Q: The target is bacterial ribosomal RNA large subunit methyltransferase E: MTRGRDPDHFTRKAKKQGHVARSIYKLEEIDKRWKLLKKGDRVLDLGCSPGSWMQYAVEKVGPSGRVLGIDLKPVQATFPAHAEARVGDIYALDKATIGDSYDVVLSDMAPSTMGDHTTDALRSAGLAEQAIAIADSFCKTNGAMVVKVLEGGEINNLVILMRAMFDKVERLRPEATRTRSTEIFLVGLGRKARKV

The starting nanobody, numbered sequentially, is: QVQLVESGGGLVQAGGSLRLSCAASGSILETFFMGWYRQAPGKQRELVATITKRGGTDYADSVKGRFTISRDNAKNTVYLQMNSLKPEDTAVYYCRHIVFVGGRLQQYWGQGTQVTVSS

Backbone model:
Amino acid sequence: MTRGRDPDHFTRKAKKQGHVARSIYKLEEIDKRWKLLKKGDRVLDLGCSPGSWMQYAVEKVGPSGRVLGIDLKPVQATFPAHAEARVGDIYALDKATIGDSYDVVLSDMAPSTMGDHTTDALRSAGLAEQAIAIADSFCKTNGAMVVKVLEGGEINNLVILMRAMFDKVERLRPEATRTRSTEIFLVGLGRKARKV
Amino acid sequence: QVQLVESGGGLVQAGGSLRLSCAASGSILETFFMGWYRQAPGKQRELVATITKRGGTDYADSVKGRFTISRDNAKNTVYLQMNSLKPEDTAVYYCRHIVFVGGRLQQYWGQGTQVTVSS
């Protein structure tokens, strides 16, 4: 009798499941550090596919909260009634359609790697800046944001932008992050009120 | 299409002051990030000051306490007041706006204005 399994199929499935678990643990560590997600919170997940962070957020906010994920790619996972993964362009969001009063905005977007660290870091900084810009429209006063970025020369510029929006900005490299990865997370706390 | 025109640069002695202006050709009501960047010869461009749509501001550590960003929405203009200037502030200064247009993020850059601080 053969080994009974296609090694390529099992390997691909195991890798996908491992990425989901690792991604969930990254957000869990961030949330534990600063208690970002609370029961009743409204959460916006930018670039939510495959849905790992949504799975964690749904459990933390509970049925009295809401989780909306938006990605060009559909999410295959099933969610409770208080969560929705919507196919859409995060750069074309409309406040009239999705509201603008989110307690937490999440972004775990990264560029496709090109093998050149400097180029990948610049692309990552661009994605992070765009997520921060979107959060300006959707993150409510006193809300929070988490954004992934690859370490590089542009980090200080992103921190300046986030400090203009949030009372406090923290950096974290989660324990679940692969040793070779240069990813870090910027965490904005206390979305500043509008100055008149 | 928004155009940005910087002005107010020039030559100044250390300890002096300059005020940079960035006039936009159209409304800045939907501009959510307005910032001043600088680039010295042989150096990477750096963000030195930003103001958001909500009026929040922040600065690079190297200029904090000396530079002040502000805006006048009626004139569609962003300002950078630069005090206690040092030779290391010598650079080309660029203004940048990031704007939602038609549901898309667009960025706009000015052509730059030279600031030279002599010792």

A: All structures and binding effects here are predictions from modelled interfaces, not measurements.

Q: What does Thr52Trp+Arg104Val do? The binder's Thr52, in CDR2, rests against target Ala164, and Arg104, in CDR3, forms a salt bridge with target Asp89.

A: The predicted loss is large, so the starting design remains the baseline. No reliable binding pose emerges. Tryptophan may be too bulky, and valine cannot form the salt bridge, but neither mutation can be blamed separately.

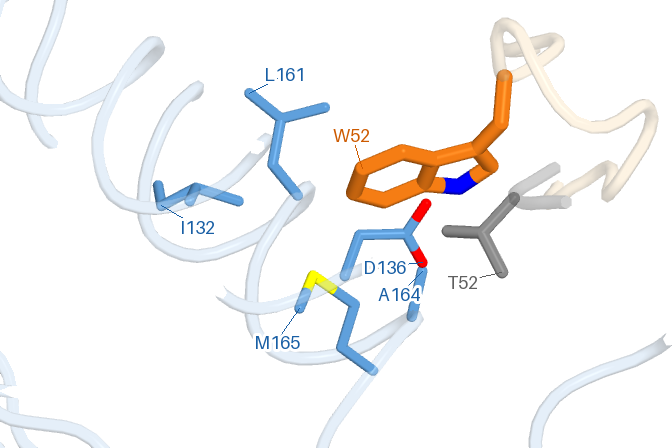
Thr52Trp near Leu161, Ala164 and Met165, with the old side chain gray, the new one orange and target residues blue. Throughout, dashed lines are the polar contacts of just the one model drawn; the text follows the consensus of the predictions, so the two can differ.

Q: And Tyr59Phe, where CDR2 grazes target Ile160?

A: The predicted effect is neutral, and the baseline stays. Phenylalanine grazes Ile160 too, suggesting the hydroxyl contributes little.

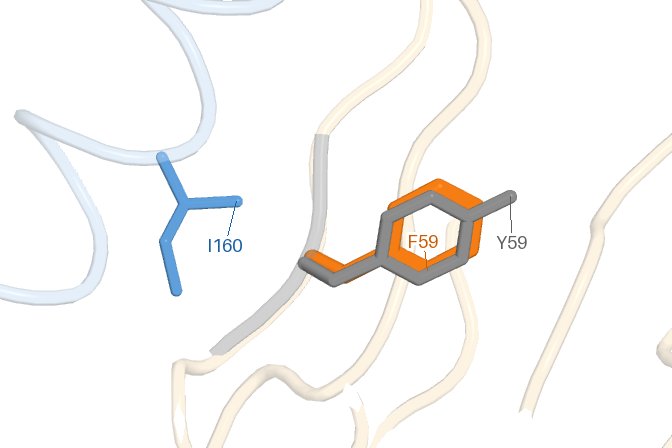
Tyr59Phe beside target Ile160.

Q: What about Asp58Ala+Gly103Thr? Asp58, in CDR2, lies against target Ile160, Arg163 and Ala164, while Gly103, in CDR3, brushes target Tyr91 and Ala92.

A: This design outperforms in silico and becomes the baseline. Ala58 keeps the same neighbors, perhaps sparing the cost of burying a charge. Thr103 hydrogen-bonds to Ala92's backbone and packs against Ala92 and Leu93, which may steady CDR3. Either mutation could be responsible.

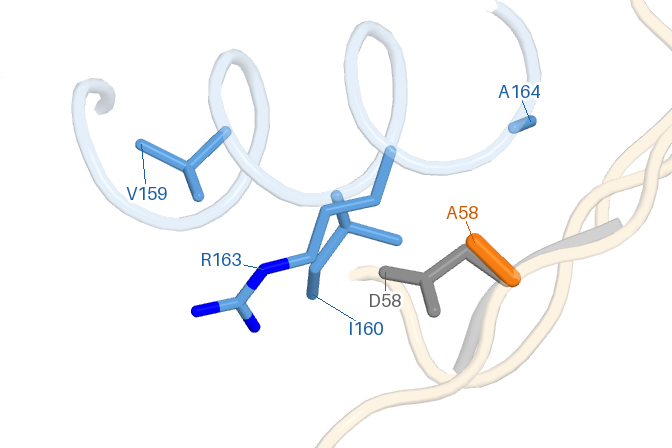
Asp58Ala with target Ile160, Arg163 and Ala164.

Q: How does Thr57Leu+Arg104His+Leu105Glu fare? Thr57, in CDR2, skims target Arg163, Ala164 and Lys192. Arg104 meets target Asp89 and Tyr91, and neighboring Leu105 sits on target Gln130 and Ala133.

A: It underperforms badly in silico and is dropped. The model finds no convincing pose. Glutamate may be unsuited to leucine's largely nonpolar site, though the other mutations could also contribute.

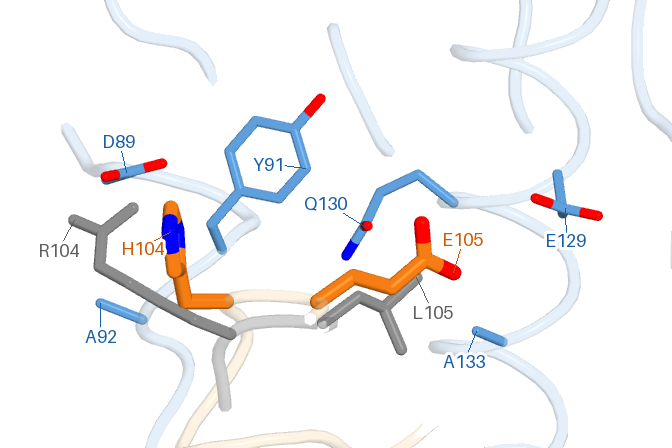
Leu105Glu and Arg104His overlaid on the baseline pose, near target Asp89, Tyr91, Gln130 and Ala133.

Q: And Thr52Met+Gly56Ile+Arg96Asn? Thr52 contacts target Ala164, which CDR2's Gly56 only brushes, and CDR3's Arg96 pairs with target Glu129.

A: The predicted effect is strongly negative, so none is kept. Without a dependable pose, the cause is uncertain: losing the salt bridge and crowding CDR2 are both plausible.

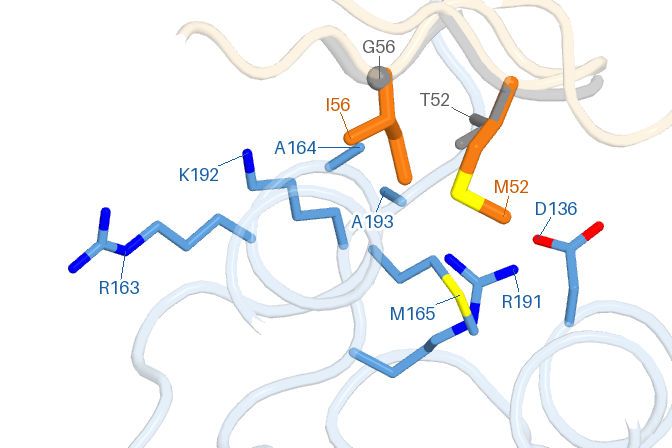
Thr52Met and Gly56Ile overlaid on the baseline pose, near target Ala164, Met165 and Lys192.

Q: What happens with Phe32Trp+Gly55Asn? Phe32, in CDR1, covers target Ile132, Ala133 and Asp136; Gly55, in CDR2, hardly reaches target Lys195.

A: The prediction is essentially unchanged, as is the baseline. Trp32 keeps those contacts and hydrogen-bonds to Asp136, while Asn55 bonds to Lys195's backbone. These bonds may merely replace bonds to water.

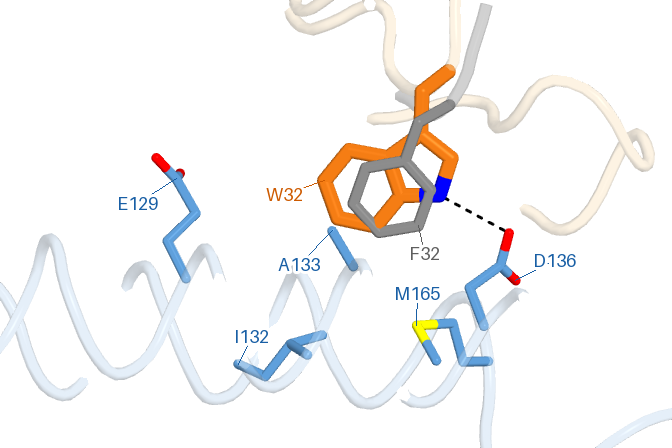
Phe32Trp with target Ile132, Ala133 and Asp136.

Q: What about Arg54Glu+Tyr59Met? Tyr59 grazes target Ile160. Arg54, in CDR2, hydrogen-bonds to target Thr141 and the backbones of Lys192 and Lys195, and lies against the like-charged Arg191 and Arg194.

A: It gives a predicted loss and is set aside. Glu54 gains a salt bridge with Arg194 but loses Thr141, Arg191 and Lys192; Met59 still only grazes Ile160. Arginine's reach and hydrogen bonds probably outweigh charge matching, although the mutations are not separated.

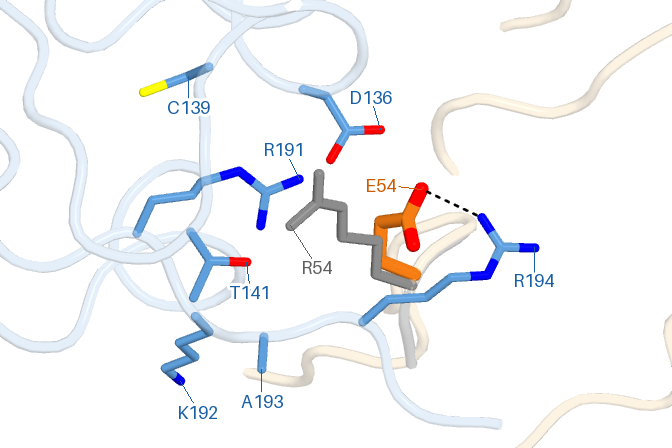
Arg54Glu with target Thr141, Arg191, Lys192 and Arg194.

Q: And Phe32Leu, replacing the ring over target Ile132, Ala133 and Asp136?

A: A predicted gain makes this the baseline. Leu32 touches Ser137 instead, binder Phe33 regains contact with Ala133, and binder Lys53 makes a backbone hydrogen bond to Asp136. The smaller side chain may let the loops settle differently. Arg104 loses its Asp89 salt bridge, which therefore seems dispensable.

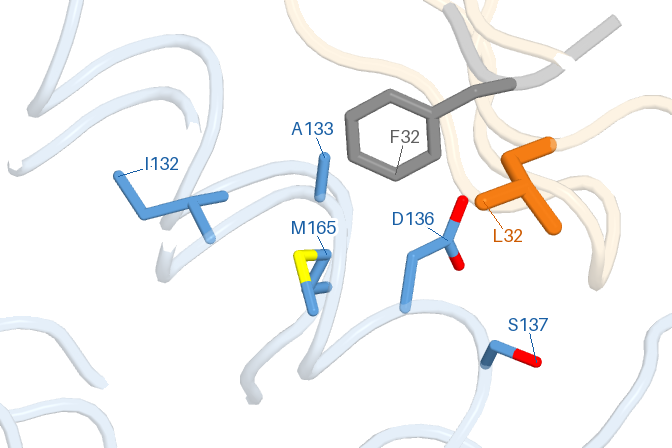
Phe32Leu with target Ala133, Asp136 and Ser137.

Q: How about Gly56Asn+Phe100Trp+Leu105Ile? Gly56 skims target Ala164 and Lys195. In CDR3, Phe100 lies on target Lys95 and Phe138, and Leu105 now only brushes the surface around target Ala133 and Ile134.

A: The predicted effect is positive, and all three enter the baseline. Asn56 packs against Lys192 and hydrogen-bonds to Ala193's backbone. Trp100 keeps Lys95 and bonds to Ser137, probably through its ring NH. Ile105 settles onto Ala133 and Ile134, a suitable nonpolar patch. Their individual shares are unknown.

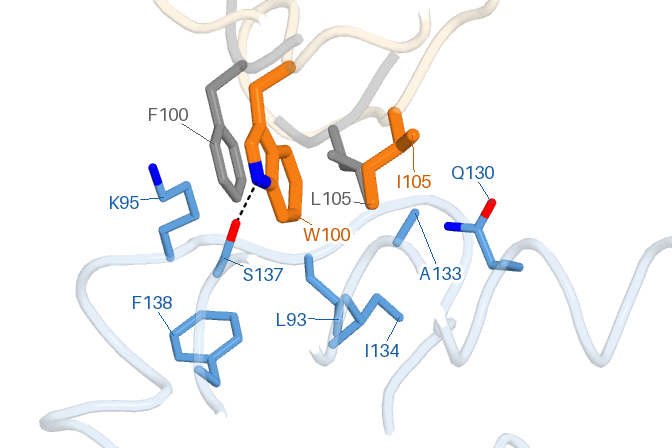
Phe100Trp and Leu105Ile with target Lys95, Ala133, Ile134 and Ser137.

Q: What does Ala58Val do, where alanine sits against target Ile160, Arg163 and Ala164?

A: It brings a large predicted loss, so alanine stays. Val58 loses Arg163, and two framework interactions vanish: Asp61's salt bridge with target Arg163 and Arg45's backbone bond to target Asn157. Since aspartate could sit here, valine's branching close to the backbone may be what disturbs the fit against the helix.

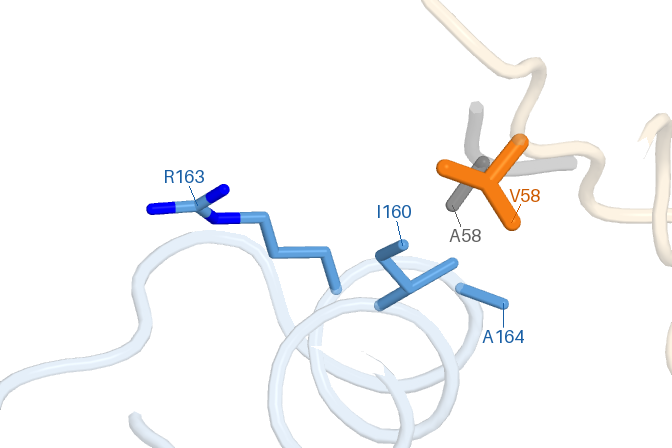
Ala58Val with target Ile160, Arg163 and Ala164.

Q: And Thr52Leu, at the contact with target Ala164?

A: It performs about the same in silico and is not adopted. Leu52 also reaches Met165, while binder Lys53 loses its backbone bond to Arg194, possibly an even trade. Added bulk alone thus seems a weak explanation for the earlier design containing Met52.

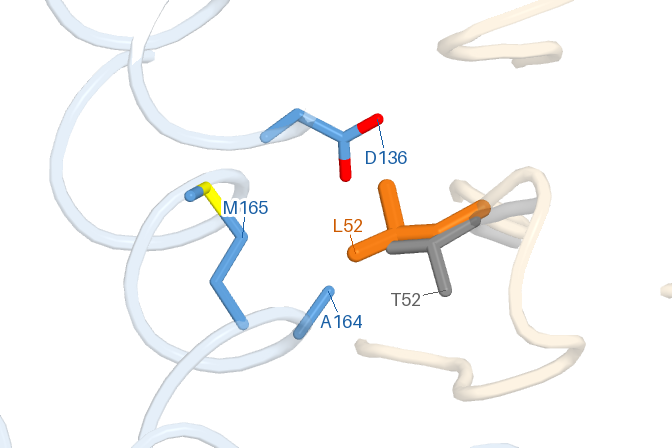
Thr52Leu with target Ala164 and Met165.

Q: What about Lys53Gly+Ile98Leu? Lys53, in CDR2, bonds through its backbone to target Arg194; Ile98, in CDR3, lightly touches target Glu129 and Ala133.

A: No real change is predicted, and the baseline holds. Gly53 preserves the bond, which needs no side chain, and Leu98 stays marginal beside Ala133.

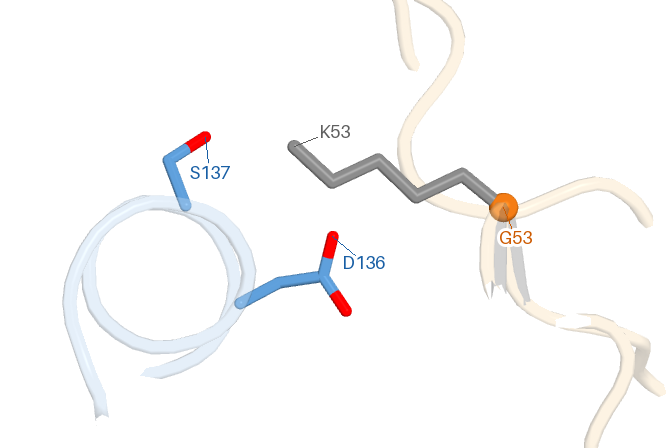
Lys53Gly near target Asp136 and Ser137.

Q: And Thr50Ile, where CDR2 rests on target Ile160 and Leu161?

A: The predicted effect is negligible, so threonine remains. Ile50 keeps Leu161 but loses Ile160; greater hydrophobicity apparently brings no better fit.

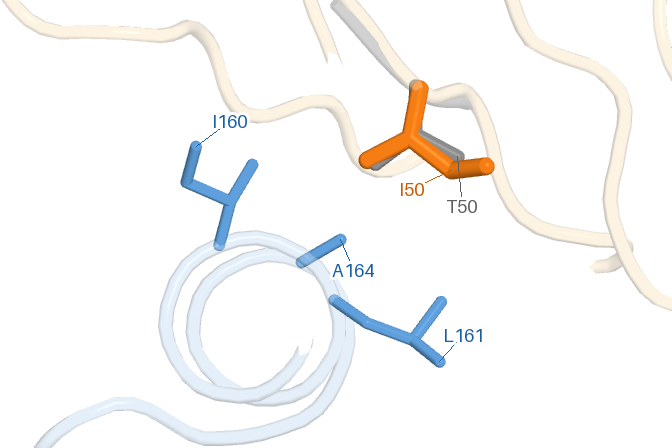
Thr50Ile with target Ile160 and Leu161.

Q: How does Thr103Asp+Arg104Thr fare? Thr103 lies along target Ala92, Leu93 and Asp94, bonding backbone to backbone with Leu93. Arg104 contacts target Tyr91 and Ala92 and bonds to Tyr91's backbone.

A: It matches the baseline in silico without replacing it. Asp103 keeps the Leu93 bond and adds one to Lys95's backbone, but sits near the like-charged Asp94. Thr104 retains only Ala92. Backbone pairing may matter more here than the side chains.

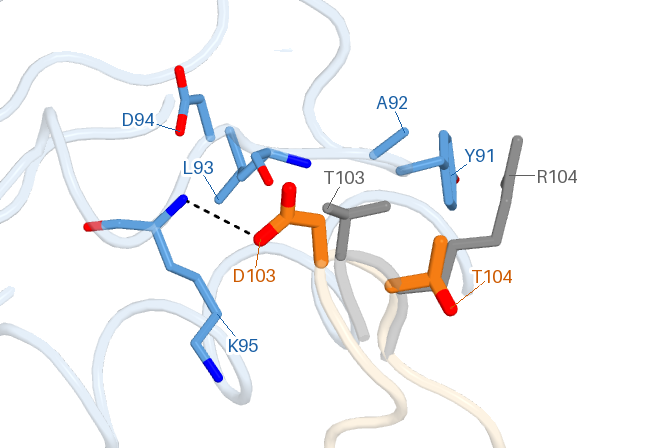
Thr103Asp and Arg104Thr along target Tyr91 to Lys95.

Q: What about Leu29Arg+Lys53Ser+Ile98Val? Leu29, in CDR1, has no stable target contact, Lys53 bonds to target Arg194, and Ile98 skims target Glu129 and Ala133.

A: The predicted result is level, and none is retained. Arg29 makes no lasting contact, Val98 brushes Ala133, and Ser53 keeps Arg194 while adding hydrogen bonds to Asp136. Binder Asp61 loses its salt bridge, perhaps offsetting those bonds.

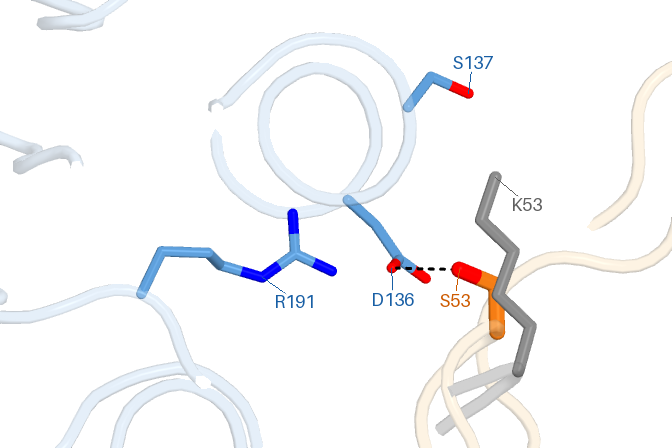
Lys53Ser near target Asp136 and Ser137.

Q: And Glu30Asp, at CDR1's salt bridge with target Lys95?

A: The predicted effect is neutral, leaving glutamate in place. The shorter aspartate still pairs with Lys95, so either acid appears adequate.

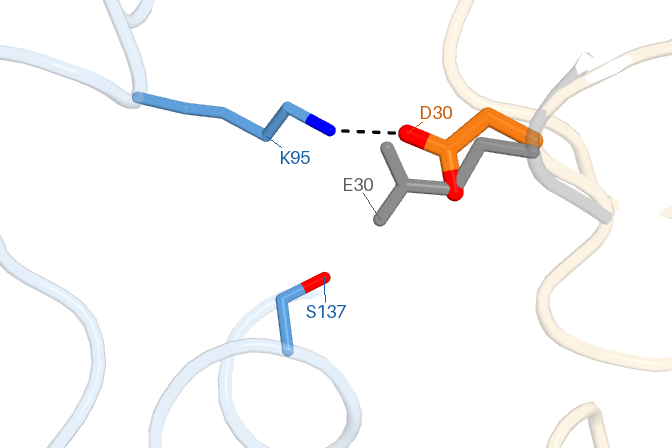
Glu30Asp with target Lys95 and Ser137.

Q: Which design is best overall?

A: The one carrying Phe32Leu+Gly56Asn+Asp58Ala+Phe100Trp+Gly103Thr+Leu105Ile, a large predicted gain over the start, with a confidently modelled interface: QVQLVESGGGLVQAGGSLRLSCAASGSILETLFMGWYRQAPGKQRELVATITKRGNTAYADSVKGRFTISRDNAKNTVYLQMNSLKPEDTAVYYCRHIVWVGTRIQQYWGQGTQVTVSS

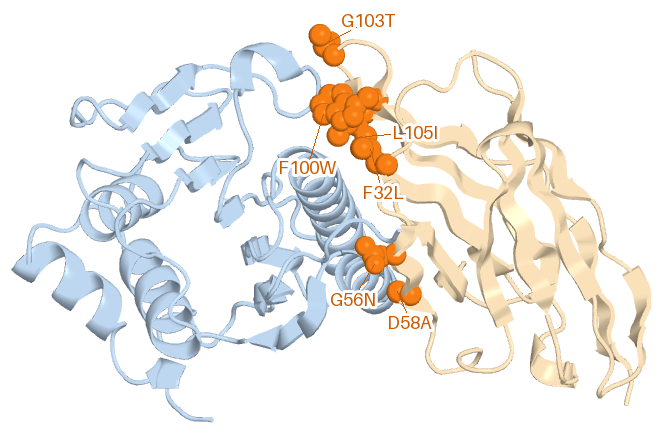
The final complex, target pale blue and binder pale orange, with mutated side chains as orange spheres.

Q: What does this target want from a binder?

A: The predictions favor close packing on its helices and hydrogen bonds to its loops. Binder Phe33, Leu47, Thr50, Thr52 and Ala58 cover the target surface from Ile160 to Met165. The best-supported choices, each made by a single mutation, are alanine over valine at 58 and leucine over phenylalanine at 32.

Along the target loops, the predictions favor Arg54 and Asn56 bonding around Lys192 and Ala193, and CDR3 pairing its backbone with Leu93. Trp100 supplies a ring that can bond to target Ser137, and Ile105 a nonpolar contact with Ala133 and Ile134, though these arrive together with Asn56. The best design also keeps binder Glu30, Asp61 and Arg96 paired with target Lys95, Arg163 and Glu129, respectively.

Binder positions 53, 59 and 98 appear tolerant. Avoid valine at 58, and be wary of an acid at 54 or 105, tryptophan at 52, isoleucine at 56 or losing Arg96, although these appear only in combinations. Extra hydrogen bonds or better-matched charges do not by themselves ensure a predicted gain.